# Editing a nanobody against MoaE

MoaE is a protein of molybdenum cofactor biosynthesis, and this one comes from a Candidatus Bathyarchaeota archaeon.

The target sequence, possibly a single domain of the protein: MEMPKACEEEKMLKAKVSYNLDNLGSLISELKKQTEEVGAIAIFVGAARGKRGDEKVLRLEYEAHEPLAIESIEKIIDDARAKHGIIDAIVQHRIGSVKVGEDIMYVLVASKHRAEAFQALPEIVERVKHEVPIWKKEVTEKRSYWVENV

The starting binder, a 124-residue nanobody: EVQLVESGGGLVKPGGSLRLSCAASGFTFSTYIMAWFRQAPGKEREFVSAIYWNGYTDYADSVKGRFTISRDNAKNSLYLQMNSLRAEDTAVYYCAAQKNVGLPPSIPENKDYWGQGTLVTVSS

Computed backbone of the complex, before any changes:
Amino acid sequence: MEMPKACEEEKMLKAKVSYNLDNLGSLISELKKQTEEVGAIAIFVGAARGKRGDEKVLRLEYEAHEPLAIESIEKIIDDARAKHGIIDAIVQHRIGSVKVGEDIMYVLVASKHRAEAFQALPEIVERVKHEVPIWKKEVTEKRSYWVENV
Amino acid sequence: EVQLVESGGGLVKPGGSLRLSCAASGFTFSTYIMAWFRQAPGKEREFVSAIYWNGYTDYADSVKGRFTISRDNAKNSLYLQMNSLRAEDTAVYYCAAQKNVGLPPSIPENKDYWGQGTLVTVSS
């Protein structure tokens, strides 16, 4: 008996690099259903900004080395669990064309108490921006630029 | 002092093969993204291939299926096996190293270190 493909796709991916992010409320619910021990969830939302100095940004375009990006995110999550004692984390990042004002990435950190989540969240965000091969191109009125993550 | 020294270039007939090597020193080779670029006369330097520290690879479309990049971290060496060579593969080939994974390896401006190049000529 083959399982429908739709059932597999309803499972939220904790390390996801794709054209779409999962619904944020659904990700929050997924983290809480693992255990009754979740007392805090800290969340970072990366969004597309419309200005680059004096130039108007029309859109962002993201590319990635997808297998390596997923592997790198999984390692970052595992390291954070070991170092900070958090319950779990979710990292999702878009690829493709992203309009100004749209969400680009989510990082969610679930822990027993808020202190662990507040310690882990910024570290995970920084590591994703610097260690994961996801590349941003800004498209302005004049030209396109590959830019370092900040 | 960081050094990247390419070797293995030469003259070869169309359809032939060459293997390029790049010997690295002065940095922690095993943690860098390594790449090959090439520059034909009168043209801009162009991306050929890259290989990550864990063996994942990228190739320019023009060389896919003909060229194979590899690395030997124990020997601090990068290789490019070039098969089914064509006249348009004639260029100086450069070894390059990049630490920053947040920038595409296909962009020459992202490189921390460059070699001096080795000439490959594909001619009858």

The site on the target spanned two neighboring patches, one running from H65 to E71, the other comprising V128 to W135 and W146 to N149. The nanobody's CDR2 loop faced the first and its CDR3 loop the second. Nanobody residues are numbered sequentially, not by an antibody scheme.

All structures and binding outcomes here were predicted by computer, and none came from an experiment. A script chose the edits, and each variant was built on and compared with the best design so far, the baseline.

## P105L

The binder's P105, in CDR3, rested against target W135. Introducing leucine there lowered the predicted affinity. The variant could not be placed reliably on the target, perhaps because the loop relied on proline's rigid ring for its shape.

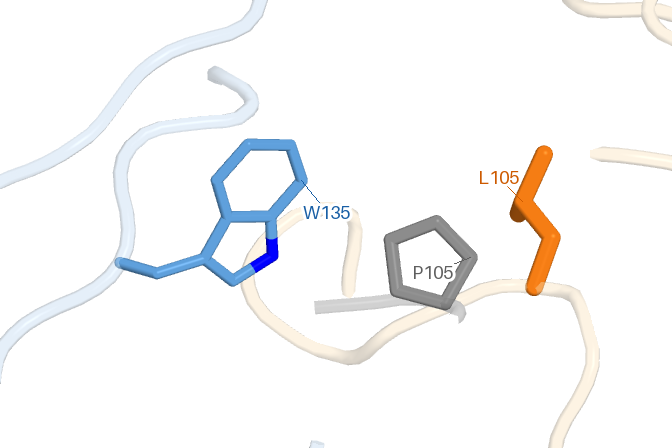
P105L beside target W135, with the old side chain in gray, the new one in orange and the target's residues in blue. Each close-up shows one of several predicted models, with close polar atoms joined by dashes; a bond that most other predictions lack is treated as absent in the text.

## W53I, T57Y and I107M

In CDR2, W53 lay against target L68 and T57 grazed target H65, while I107 in CDR3 met target W146. Between the baseline and this variant, the better predicted binder was the baseline. No dependable complex emerged, and no single edit could be blamed.

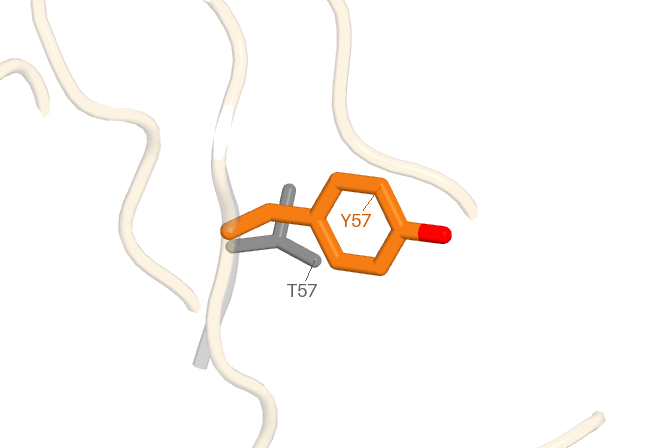
T57Y, with no target residue close enough to draw.

## N100L, P104G and P105L

Within CDR3, N100 had no consistent partner, P104 touched target W135 and W146, and P105 touched W135. With these edits in place, modelled binding was weaker than for the baseline. The binding geometry was uncertain; removing both prolines may have loosened the loop, though N100L could also have contributed.

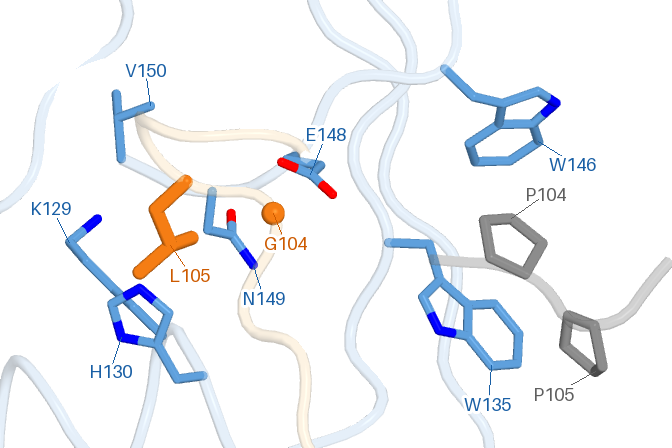
P104G and P105L overlaid on the earlier design's pose, near target W135, W146 and E148.

## P104M

This edit replaced only P104, the binder proline lying against target W135 and W146. Modelled with the target, the variant seemed a weaker binder. It found no convincing position, suggesting that flexible methionine was a poor substitute for a compact ring against the tryptophans.

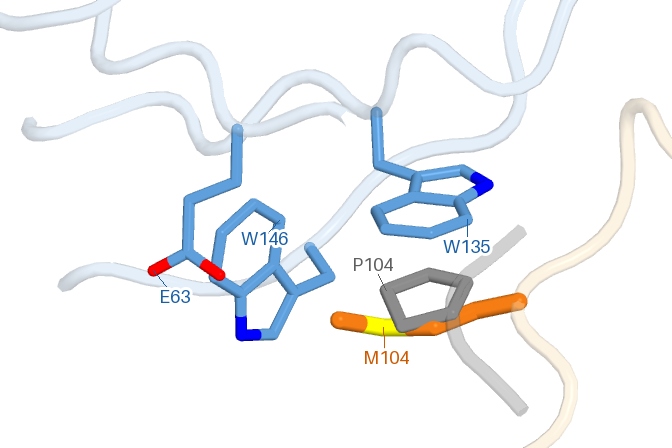
P104M with target E63, W135 and W146.

## Y56E

Y56 in CDR2 lay across target H65, P67 and L68. The predicted effect of glutamate there was unfavorable. The model gave no trustworthy contacts, but a smaller, charged side chain would probably cover this partly nonpolar surface less well than an aromatic ring.

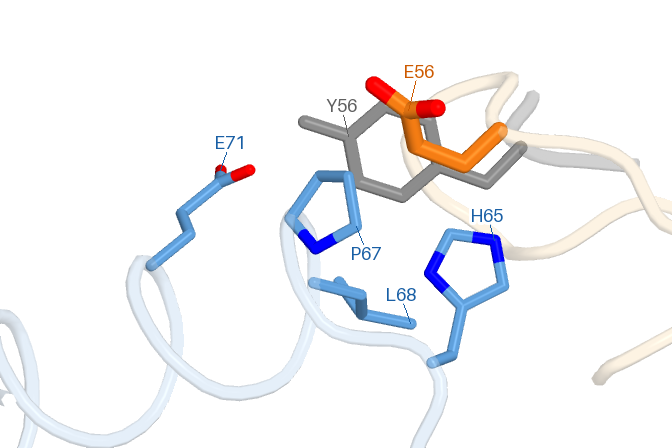
Y56E with target H65, P67, L68 and E71.

## N54R, V101P and G102K

N54 in CDR2 hydrogen-bonded to target E71. In CDR3, V101 touched target E131, V132 and P133 and made a backbone hydrogen bond to W135, while G102 only brushed target W135, V147 and N149. The prediction for the trio: a better binder, which became the baseline.

R54 formed a salt bridge with target E71 and leaned on L68. P101 kept the contacts with target E131 and W135. K102 lay along target K129, H130 and V132 and hydrogen-bonded to the backbone of V128, V132 and I134. Elsewhere, binder T57 gained a backbone hydrogen bond to target H65.

Lysine's positive tip suits the backbone oxygens exposed near a helix end, and arginine complements glutamate. Either could have helped, but the edits arrived together and share the credit.

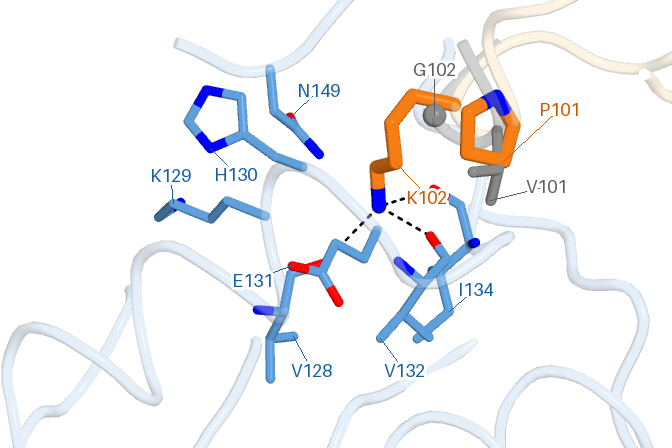
G102K and V101P with target residues including V128, E131, V132 and I134.

## P101V, L103G and I107R

In CDR3, P101 contacted target E131 and W135, L103 rested on target E148, and I107 now only skimmed target W146. Introducing these edits left predicted affinity about the same, so the baseline stayed.

The nanobody shifted. V101 touched target H130 and E131, G103 made a backbone hydrogen bond to target W135, and R107 hardly reached target W146. Binder Y52 and N100 gained contacts with target W135, and N100 traded target E148 for the E131 backbone. Binder T57 lost target H65, and K102 lost target K129. Gains and losses plausibly cancelled.

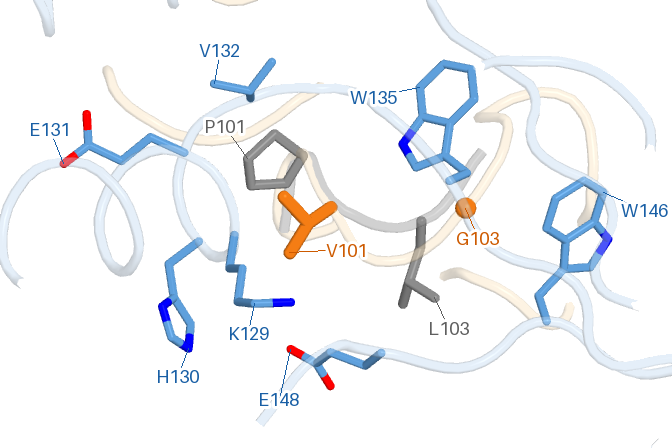
P101V and L103G with target residues including H130, E131, W135 and E148.

## Y56R, P101A and L103D

Binder Y56 covered target H65, P67 and L68 and by now also hydrogen-bonded to E71. P101 met target E131 and W135, and L103 met target E148. Of the two designs, the baseline was by far the better predicted binder. The variant had no well-defined placement. Losing the aromatic ring and putting aspartate near a target glutamate are both possible causes.

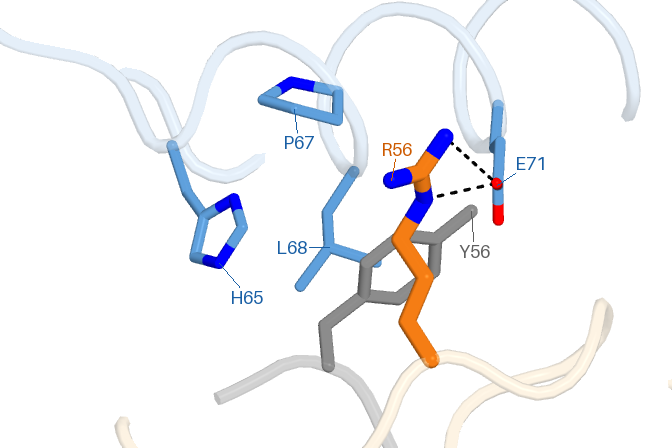
Y56R with target H65, P67, L68 and E71.

## N110F

N110 in CDR3 made no lasting contact with the target. With phenylalanine in place, computed binding was stronger than for the baseline, and the edit was kept. F110 settled against target W146, while binder N100 lost a hydrogen bond to target E148. The new aromatic packing probably outweighed that loss.

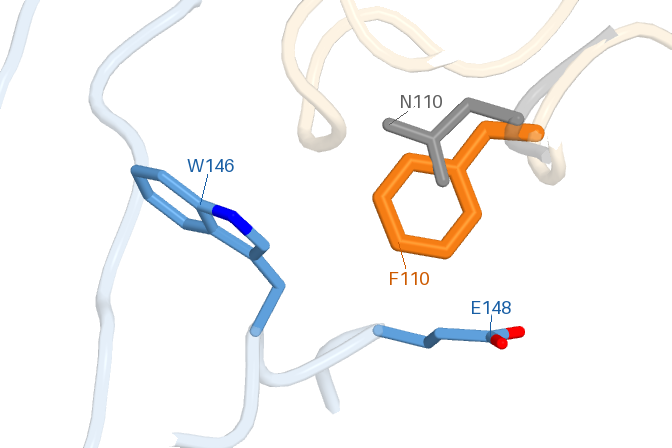
N110F with target W146 and E148.

## Y52F

Y52 in CDR2 sat against target H65 and L68. In the modelled complex, the phenylalanine variant appeared to bind more strongly, and it became the baseline. F52 kept both contacts and added target W135, linking the two patches. Dropping the hydroxyl likely let the ring fit better beside the tryptophan.

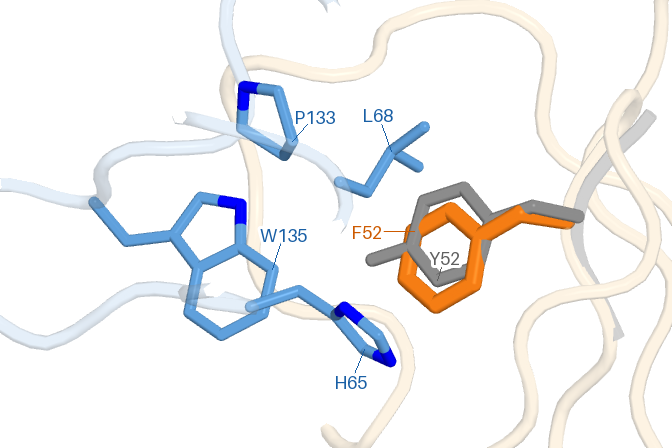
Y52F with target H65, L68, P133 and W135.

## Y56K

Binder Y56 still spanned target H65, P67, L68 and E71, hydrogen-bonding to the last. The computed effect of lysine was strongly unfavorable. No reliable arrangement was found. Since both charges had now fared poorly here, the ring's broad surface probably mattered more than pairing a charge with target E71.

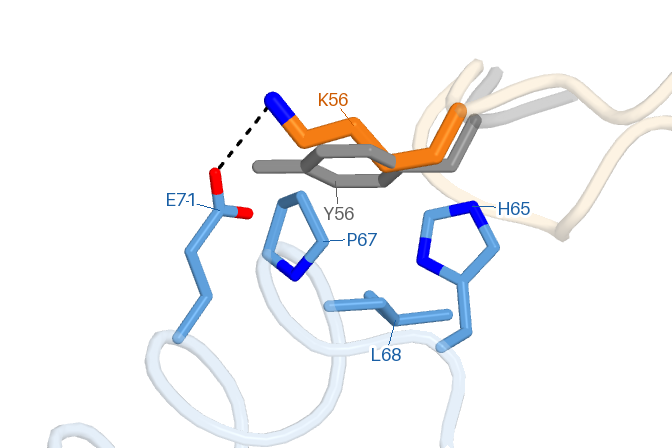
Y56K with target H65, P67, L68 and E71.

## K102F

K102 in CDR3 hydrogen-bonded to the target backbone at V128, V132 and I134 and lay along K129 and H130. The prediction for phenylalanine: a far worse binder. Its placement was unresolved, but a phenyl ring cannot donate those hydrogen bonds and may also have been too bulky.

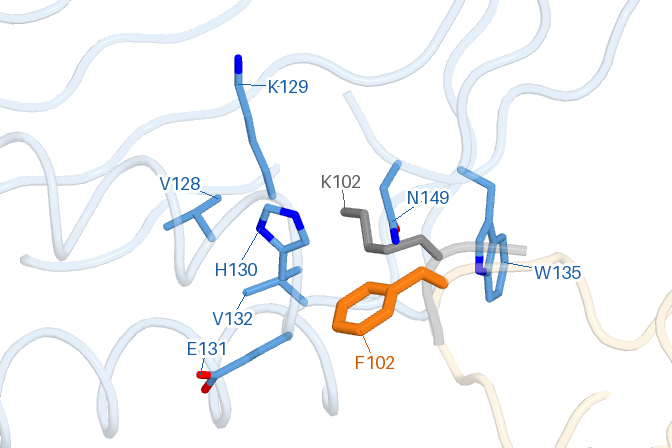
K102F with target residues including V128, K129, H130 and V132.

## D58S

D58 in CDR2 had no regular partner on the target. Introducing serine raised the predicted affinity, and the edit was carried forward. S58 had no regular partner either, so the contacts do not explain the gain.

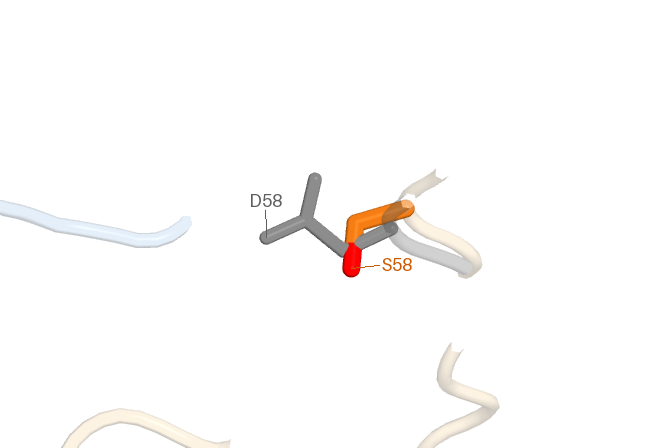
D58S, with no target residue near enough to show.

## P104Y

Binder P104 remained against target W135 and W146. Between the tyrosine variant and the baseline, the baseline was expected to bind far better. The variant yielded no credible complex. As with methionine, a larger residue lacking proline's backbone constraint may have disturbed the loop's fit.

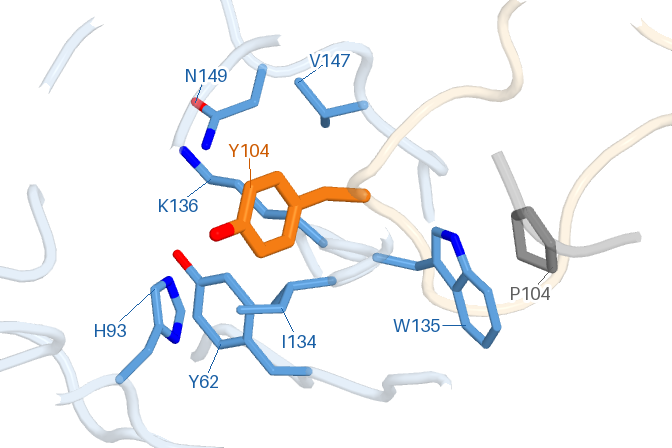
P104Y overlaid on the earlier design's pose, near target residues including Y62, I134, W135 and K136.

## F52Y

F52 in CDR2 touched target H65, L68 and W135. With tyrosine in its place, predicted binding was much weaker than for the baseline. Y52 kept target H65 and L68 but lost W135, and binder W53 lost its contact with target L68. This mirrored Y52F, supporting the idea that the hydroxyl interfered with packing.

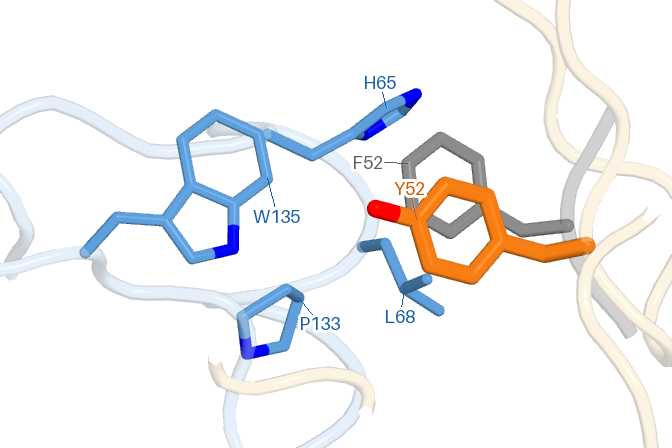
F52Y with target H65, L68, P133 and W135.

## What this target wants from a binder

The best design carried Y52F, N54R, D58S, V101P, G102K and N110F. It was predicted to bind far better than the start, with a confidently modelled interface.

Its sequence: EVQLVESGGGLVKPGGSLRLSCAASGFTFSTYIMAWFRQAPGKEREFVSAIFWRGYTSYADSVKGRFTISRDNAKNSLYLQMNSLRAEDTAVYYCAAQKNPKLPPSIPEFKDYWGQGTLVTVSS

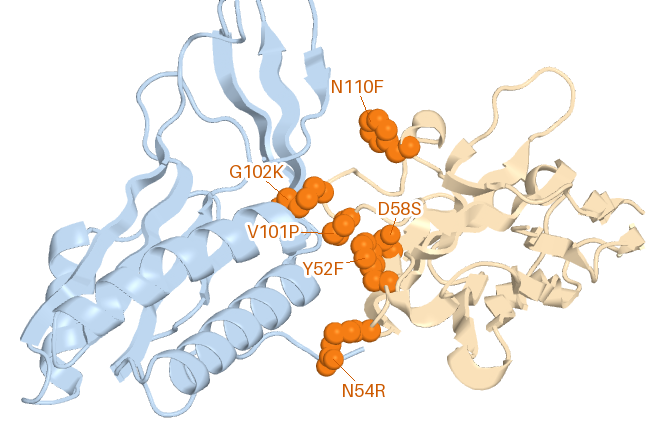
The final complex, with the target in pale blue, the binder in pale orange and side chains that differ from the start as orange spheres.

In CDR2, the predictions favored aromatic rings over target H65, P67 and L68: phenylalanine at 52, which also reached target W135, and tyrosine at 56, with W53 alongside. Arginine at 54 paired with target E71, though it was never tested alone. Serine was preferred to aspartate at 58 for no visible reason.

In CDR3, they favored lysine at 102 to hydrogen-bond with the target backbone, prolines at 104 and 105 against target W135, and phenylalanine at 110 against target W146. Positions 101 and 103 seemed more tolerant, since one variant changed both at no net predicted cost.

The predictions argued against a hydroxyl on the ring at 52, a charge at 56, phenylalanine at 102, and larger side chains in place of the prolines at 104 and 105.